Student: The target is a bacterial methylated-DNA--protein-cysteine methyltransferase, with this sequence: MHPDIDQQDILCRTISSPIGDLVLYADADHLFAIDSISGDHRIRPGRHDENRVLIEAERQLRAYFAGRLQVFDLPLLPAGTDFQLAVWQAMRGIAYGAVLTYGELAALVGGRNKARAVGQAANRNPLLIVIPCHRVIGSDGRLVGFGAGIAIKDLLLRHERGEKVWPPAP

The starting minibinder is: SLLERAERELRRVERRARRNPSLSLLNQIAIAGQFAVKAAFLGDERVFRILLKRIEFLAELDPNLRIFARQFRRFYEEKFRQ

Predicted starting complex, target first:
Amino acid sequence: MHPDIDQQDILCRTISSPIGDLVLYADADHLFAIDSISGDHRIRPGRHDENRVLIEAERQLRAYFAGRLQVFDLPLLPAGTDFQLAVWQAMRGIAYGAVLTYGELAALVGGRNKARAVGQAANRNPLLIVIPCHRVIGSDGRLVGFGAGIAIKDLLLRHERGEKVWPPAP
Amino acid sequence: SLLERAERELRRVERRARRNPSLSLLNQIAIAGQFAVKAAFLGDERVFRILLKRIEFLAELDPNLRIFARQFRRFYEEKFRQ
């Protein structure tokens, strides 16, 4: 949690998506988290409500799933260690439809010998999809290390390659 | 215009780089890449090429960033040269 953020100012909103329900967390100025619901075991501070940031994040996520948006433009403020923040920022450089290996990502943030630590940081990504941890793969092309599950990672990558992997949004 | 927005954002990041150079080149490539992808999906090959040249220039300043130049060159070829 960012130390300057009052937890009572954090709002959350659950939206449906082709990969299941997503829970978005924001204050008036920044988006902090996008979680995939795989039950009810992830708990973050936040009141169920809406604001401009949550409304815009939902709009862009819907456009992304529809294939109409390839680059998110949202005010992000993820919380993490300096190393985590560096890894997440490097992942934002991976283009829509492209991938890097964990070793290649590690080279950007401290050396190829940090691939395991980079994988752990990528798995801790607080902003699913918007920070594209699904675009990071194993050196042999295998889909490994994804907090929302390997099946979802595969669907996101196929979607970004132009495959029709879910029905069109209304 | 999209190019004017890209140039404005890149100048903003470049000014901040003087205070935190360790992230500067990566942030500039990320911004240029994001606008290049937007240009590609709008069918704007000219703007893409301008941003690609910028990405390639930035990538020559740090060998670890050359992977991004190669990715965006490949993206360009697949989007505009098929």

Tutor: Every structure and binding outcome here is a computational prediction, not a measurement.

Student: In binder helix 4, F75 lightly brushes the target's Y96. Does F75->V undermine what the starting design, our baseline, does well?

Tutor: Yes, it is predicted to undermine it, so the baseline stays. Valine makes no lasting contact with the target, probably because it is too short to reach.

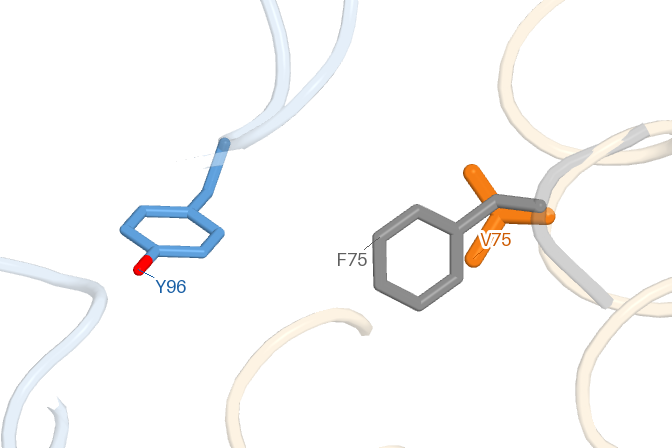
F75->V beside target Y96, with the old side chain in gray, the new one in orange and target residues in blue. Throughout, dashed lines are the polar contacts of just the one model drawn; a bond that most other predictions lack is treated as absent in the text.

Student: Binder Q34, in helix 2, rests against target V71, and binder Q71, in helix 4, against target A98. Do Q34->K and Q71->Y together improve or worsen binding?

Tutor: They worsen predicted binding greatly, and the binder can no longer be placed reliably. A new charge beside valine or a bulky ring against the A98 loop could be responsible, but this design cannot separate them.

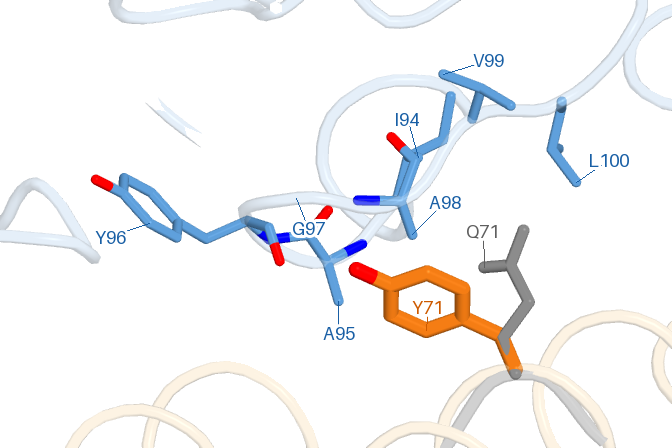
Q71->Y, laid onto the baseline pose, near target residues I94 through L100.

Student: N64, in binder helix 4, hydrogen-bonds to the backbone of target A107. Would N64->M hurt how the binder sticks?

Tutor: Yes, it's predicted to hurt. Methionine lies against A107 but cannot supply that hydrogen bond, and the nonpolar contact seems a poor trade.

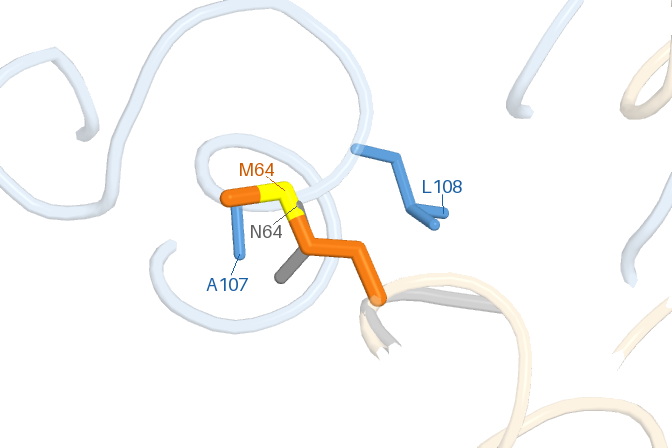
N64->M near target A107 and L108.

Student: Is Q34->K with K79->S favourable? Binder Q34 meets target V71, while K79 in helix 4 has no regular partner on the target.

Tutor: No, the prediction is strongly unfavourable, with no trustworthy binding arrangement. Suspicion falls on Q34->K, shared by both paired designs, perhaps because lysine brings positive charge near target R92. Without a design carrying it alone, that remains an inference.

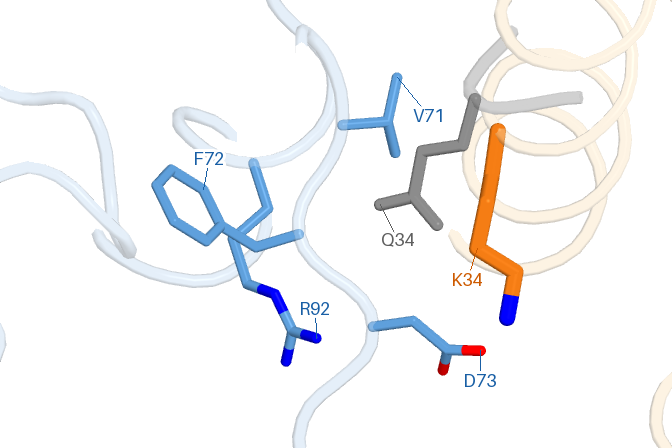
Q34->K near target V71, F72, D73 and R92.

Student: F41, in binder helix 2, sits against target Q70 and Y96. Does the binder bind better with F41->H?

Tutor: No, it is expected to bind far worse, and its position becomes uncertain. Histidine keeps a ring, but a smaller, more polar one. These loop residues probably need the broad hydrophobic face of phenylalanine.

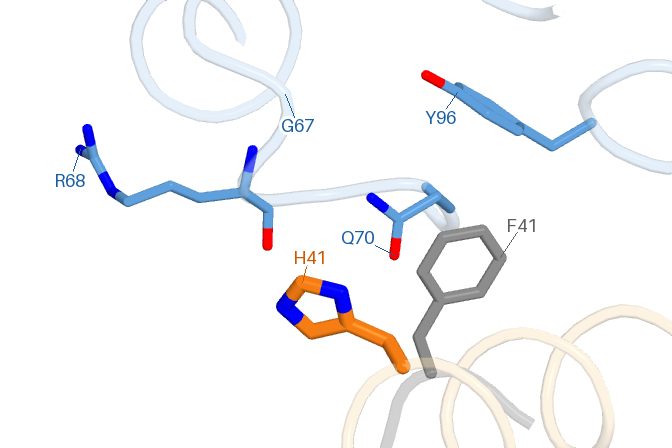
F41->H near target G67, R68, Q70 and Y96.

Student: N27 in binder helix 2 touches and hydrogen-bonds to target Q89, and N64 bonds to the target's A107 backbone. Do N27->V and N64->G undermine the baseline?

Tutor: Yes, severely, according to the prediction, which finds no convincing placement. Neither new residue can form a side-chain hydrogen bond, and glycine may also loosen helix 4. How much each replacement costs is unclear.

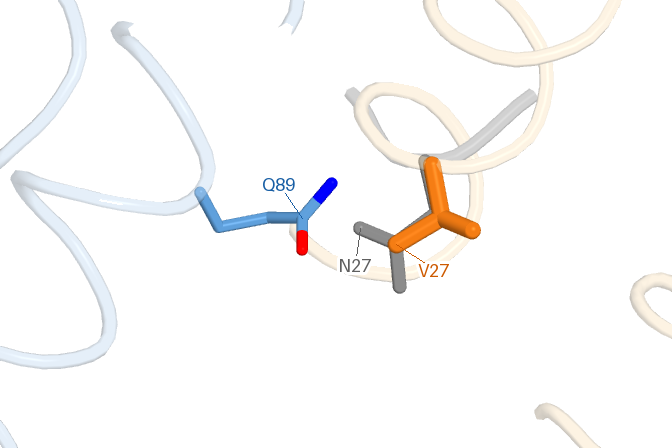
N27->V beside target Q89.

Student: Back at binder Q71, which lies against target A98, does Q71->F alone improve or worsen binding?

Tutor: It worsens predicted binding sharply, leaving the docking unresolved. Both aromatic replacements here accompany a large drop, and this one needs no second change. The target loop likely suits a slim, flexible, polar side chain better than a rigid ring.

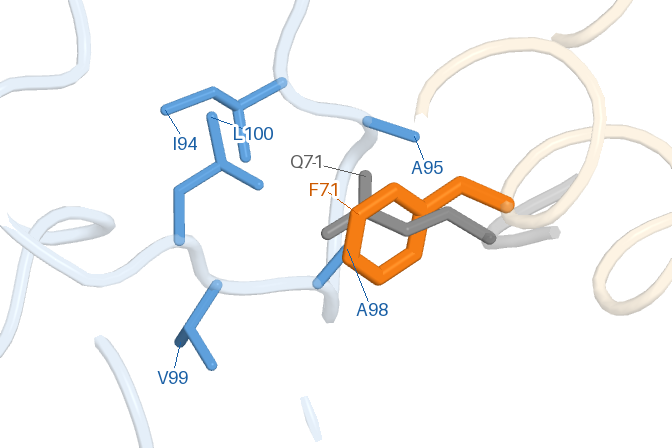
Q71->F near target I94, A95, A98, V99 and L100.

Student: F68, in binder helix 4, nestles against target G93, L100 and L108. Would F68->Y hurt?

Tutor: No, it should help, actually, and this design becomes the baseline. Tyrosine keeps G93 and L108, gives up L100 and hydrogen-bonds to the backbone of target A90. Its hydroxyl probably anchors a ring that already fits. Binder L26, I67 and Q71 also gain contacts with target Q89, L108 and I94, respectively. N64 loses its bond to A107, so that bond appears dispensable in this setting.

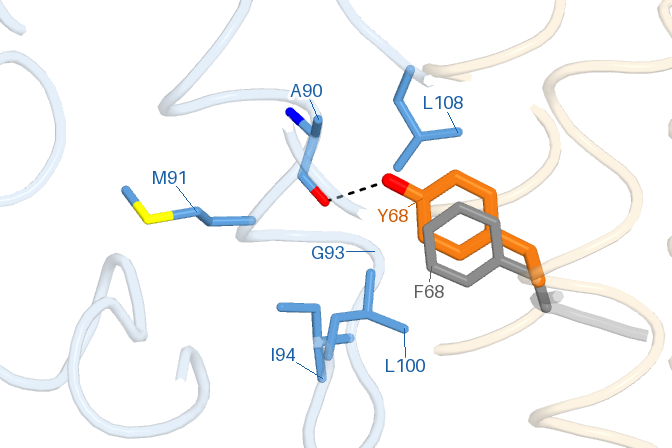
F68->Y near target A90, M91, G93, I94, L100 and L108.

Student: G33, in binder helix 2, makes no consistent contact with the target. Is G33->A favourable?

Tutor: No, it is computed to be unfavourable. Alanine just grazes target G93, while binder K38 loses target V71, and binder Q71 loses both its I94 contact and a hydrogen bond to the A95 backbone. Alanine usually suits helices, but here even a methyl group may disturb the close fit.

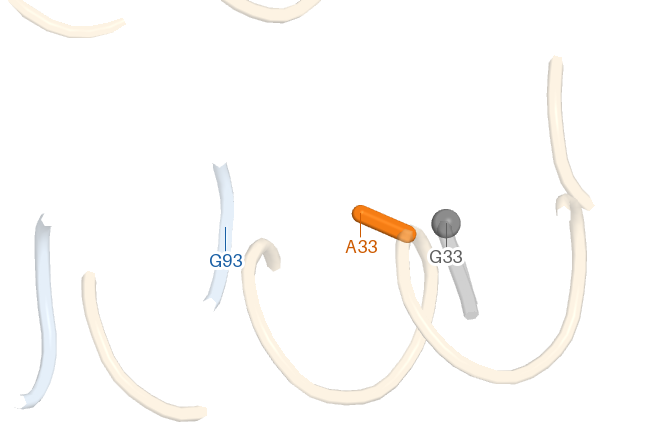
G33->A beside target G93.

Student: In the baseline, K38 of binder helix 2 leans on target V71. Does the binder bind better with K38->L?

Tutor: No, far worse in the prediction, with no dependable pose. Leucine might seem a natural partner for valine, but lysine offers an unbranched nonpolar stem and a charged tip. That tip may suit the nearby target D73, though the baseline shows no salt bridge between them.

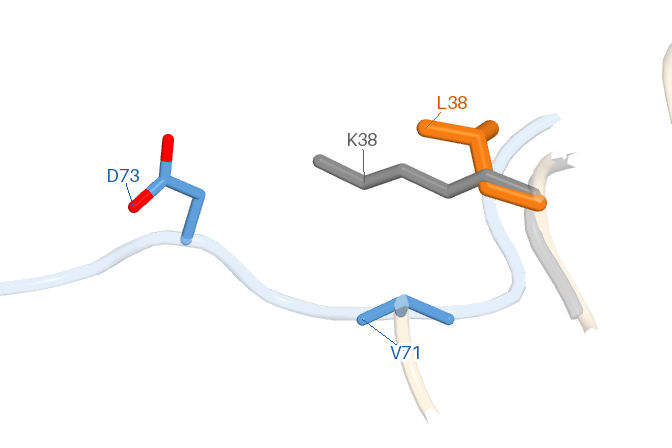
K38->L, laid onto the baseline pose, near target V71 and D73.

Student: I29, also in binder helix 2, has no persistent target contact. Does I29->L undermine the baseline?

Tutor: Yes, predicted binding declines. Leucine skims target G93. Binder Y68 picks up target I94 and binder Q71 bonds to the V99 backbone, but Q71 loses I94 and binder F75 loses a contact with target A95. With gains and losses mixed, the contacts don't clearly explain the decline.

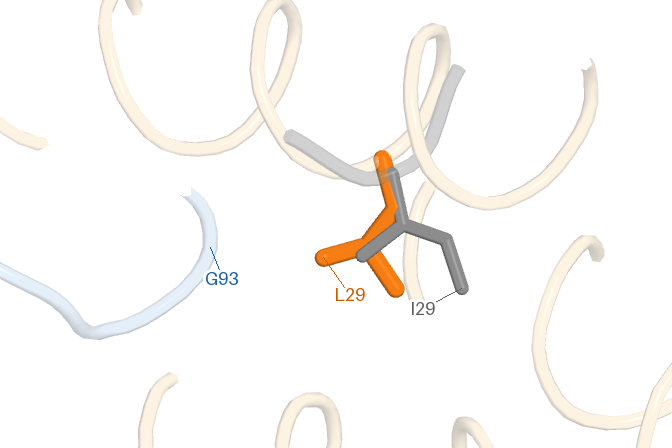
I29->L beside target G93.

Student: F72, in binder helix 4, covers target A95. Does F72->I improve or worsen binding?

Tutor: It worsens it, as modelled. Isoleucine hardly reaches A95, and binder F75 also loses touch with that residue. Hydrophobicity alone seems insufficient, and the ring's reach and flat shape probably matter.

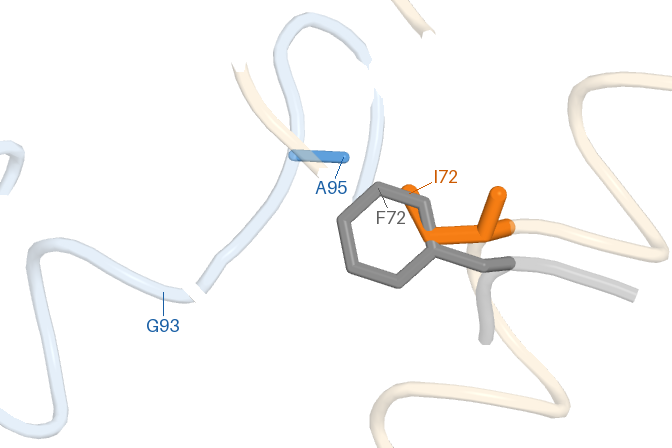
F72->I near target G93 and A95.

Student: R18, in binder helix 1, doesn't engage the target. Would R18->K hurt?

Tutor: No, likely no real effect on predicted binding, and the baseline stays. Lysine keeps the positive charge and likewise stays clear of the target.

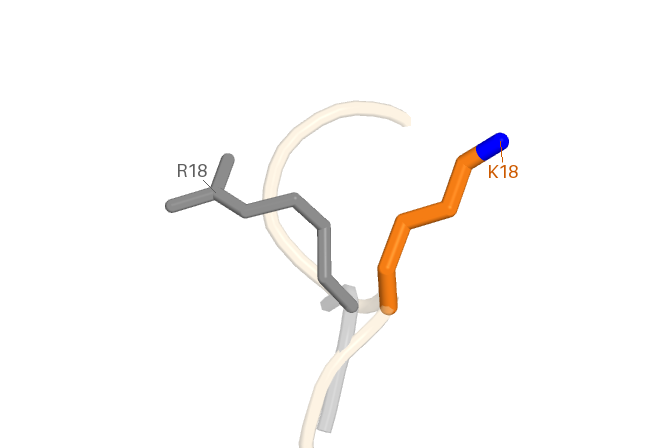
R18->K, with no target residue close enough to be drawn.

Student: Returning to binder F72 and its contact with target A95, is F72->Y favourable?

Tutor: Yes, it is predicted to be favourable, and it joins F68->Y in the baseline. The ring still covers A95, and the new hydroxyl can account for a hydrogen bond to the target's G93 backbone. Binder Q71 gains a bond to the V99 backbone while letting go of I94 and A98, and binder I67 loses L108. The likely advantage is that tyrosine keeps the shape isoleucine lacked and adds a polar anchor.

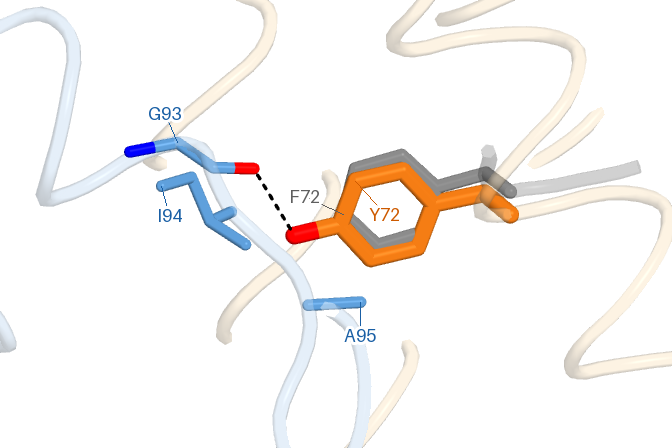
F72->Y near target G93, I94 and A95.

Student: In binder helix 2, L26 touches target Q89 and A90, and Q34 touches target V71. Does the binder bind better with L26->A and Q34->W?

Tutor: No, predicted binding is far worse, and no credible placement emerges. Alanine may leave a gap against the target helix, and tryptophan may crowd the V71 loop. Every design replacing Q34 has dropped steeply, but always with a second replacement, so the blame stays shared.

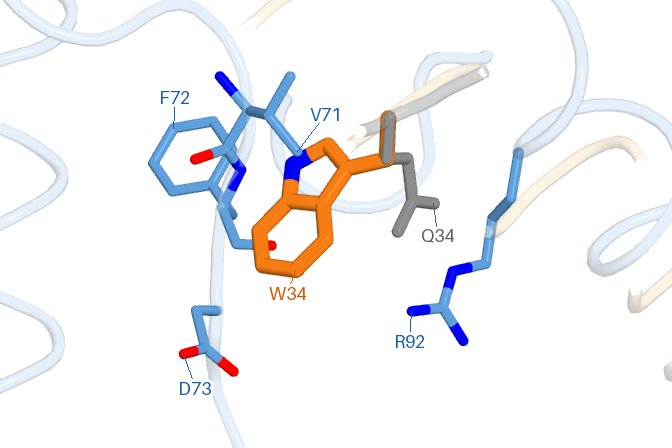
Q34->W, laid onto the baseline pose, near target V71, F72, D73 and R92.

Student: Neither S22 in binder helix 2 nor E78 in helix 4 keeps contact with the target. Do S22->L and E78->K undermine the baseline?

Tutor: No, they are predicted to build on it, and both are carried forward. L22 lightly touches target L108 and V109, while K78 stays out of contact. Binder L23 now meets target Q89, binder A30 meets target R92, and N64 regains its bond to the A107 backbone. Leucine may extend the hydrophobic edge, and lysine may alter the charge balance, but neither can be credited separately.

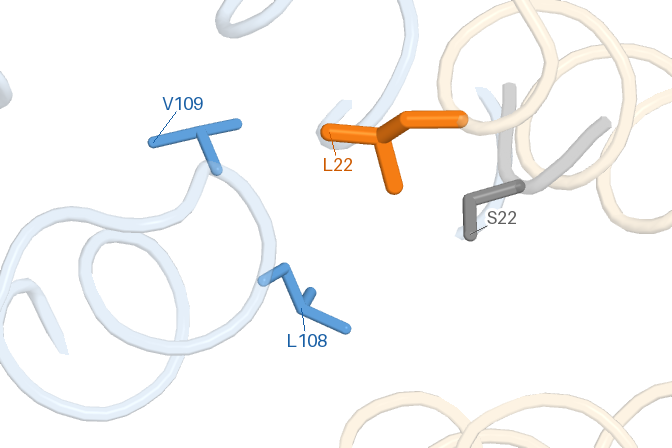
S22->L near target L108 and V109.

Student: Which design is best overall?

Tutor: That last one, carrying S22->L, F68->Y, F72->Y and E78->K. It is predicted to bind far better than the start, with a confidently modelled interface. Its sequence is: SLLERAERELRRVERRARRNPLLSLLNQIAIAGQFAVKAAFLGDERVFRILLKRIEFLAELDPNLRIYARQYRRFYEKKFRQ

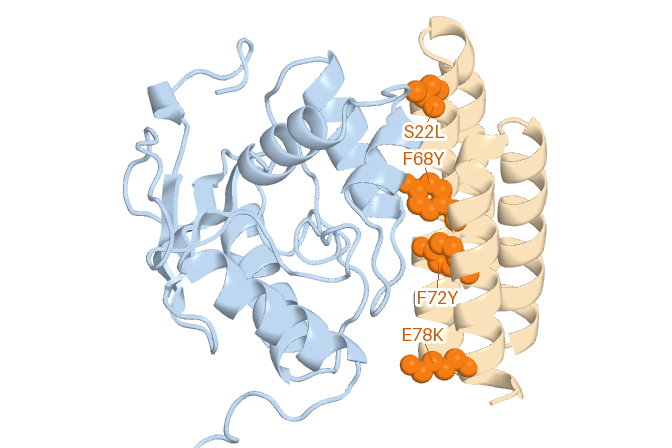
The whole final complex, with the target in pale blue, the binder in pale orange and side chains that differ from the start as orange spheres.

Student: So what does this target want from a binder?

Tutor: The predictions favor close packing by helices 2 and 4, secured by hydrogen bonds to the target's backbone. In helix 4, that means tyrosines at 68 and 72, bonding to target A90 and G93. It also means a slim, polar Q71, which in the final design lies along target I94, A95 and A98 and bonds to the A95 and V99 backbone. N64 suits target A107, I67 supplies nonpolar contact with target L100, E104 and L108, and phenylalanine is preferred to valine at 75.

In helix 2, they favor F41's hydrophobic ring against target Q70 and Y96, and K38 beside target V71, which binder Q34 and V37 also touch. Binder L23, L26, N27 and A30 line the target helix at Q89, A90 and R92, and R5 in helix 1 forms a salt bridge with target D73. The evidence for keeping L26, N27 and Q34, and for adding L22 and K78, comes only from paired replacements.

The predictions argue against rings at binder position 71, smaller or more polar substitutes for F41, isoleucine at 72, and hydrophobic swaps for K38 or N64. Near target G93, they favor leaving binder I29 and G33 as they are.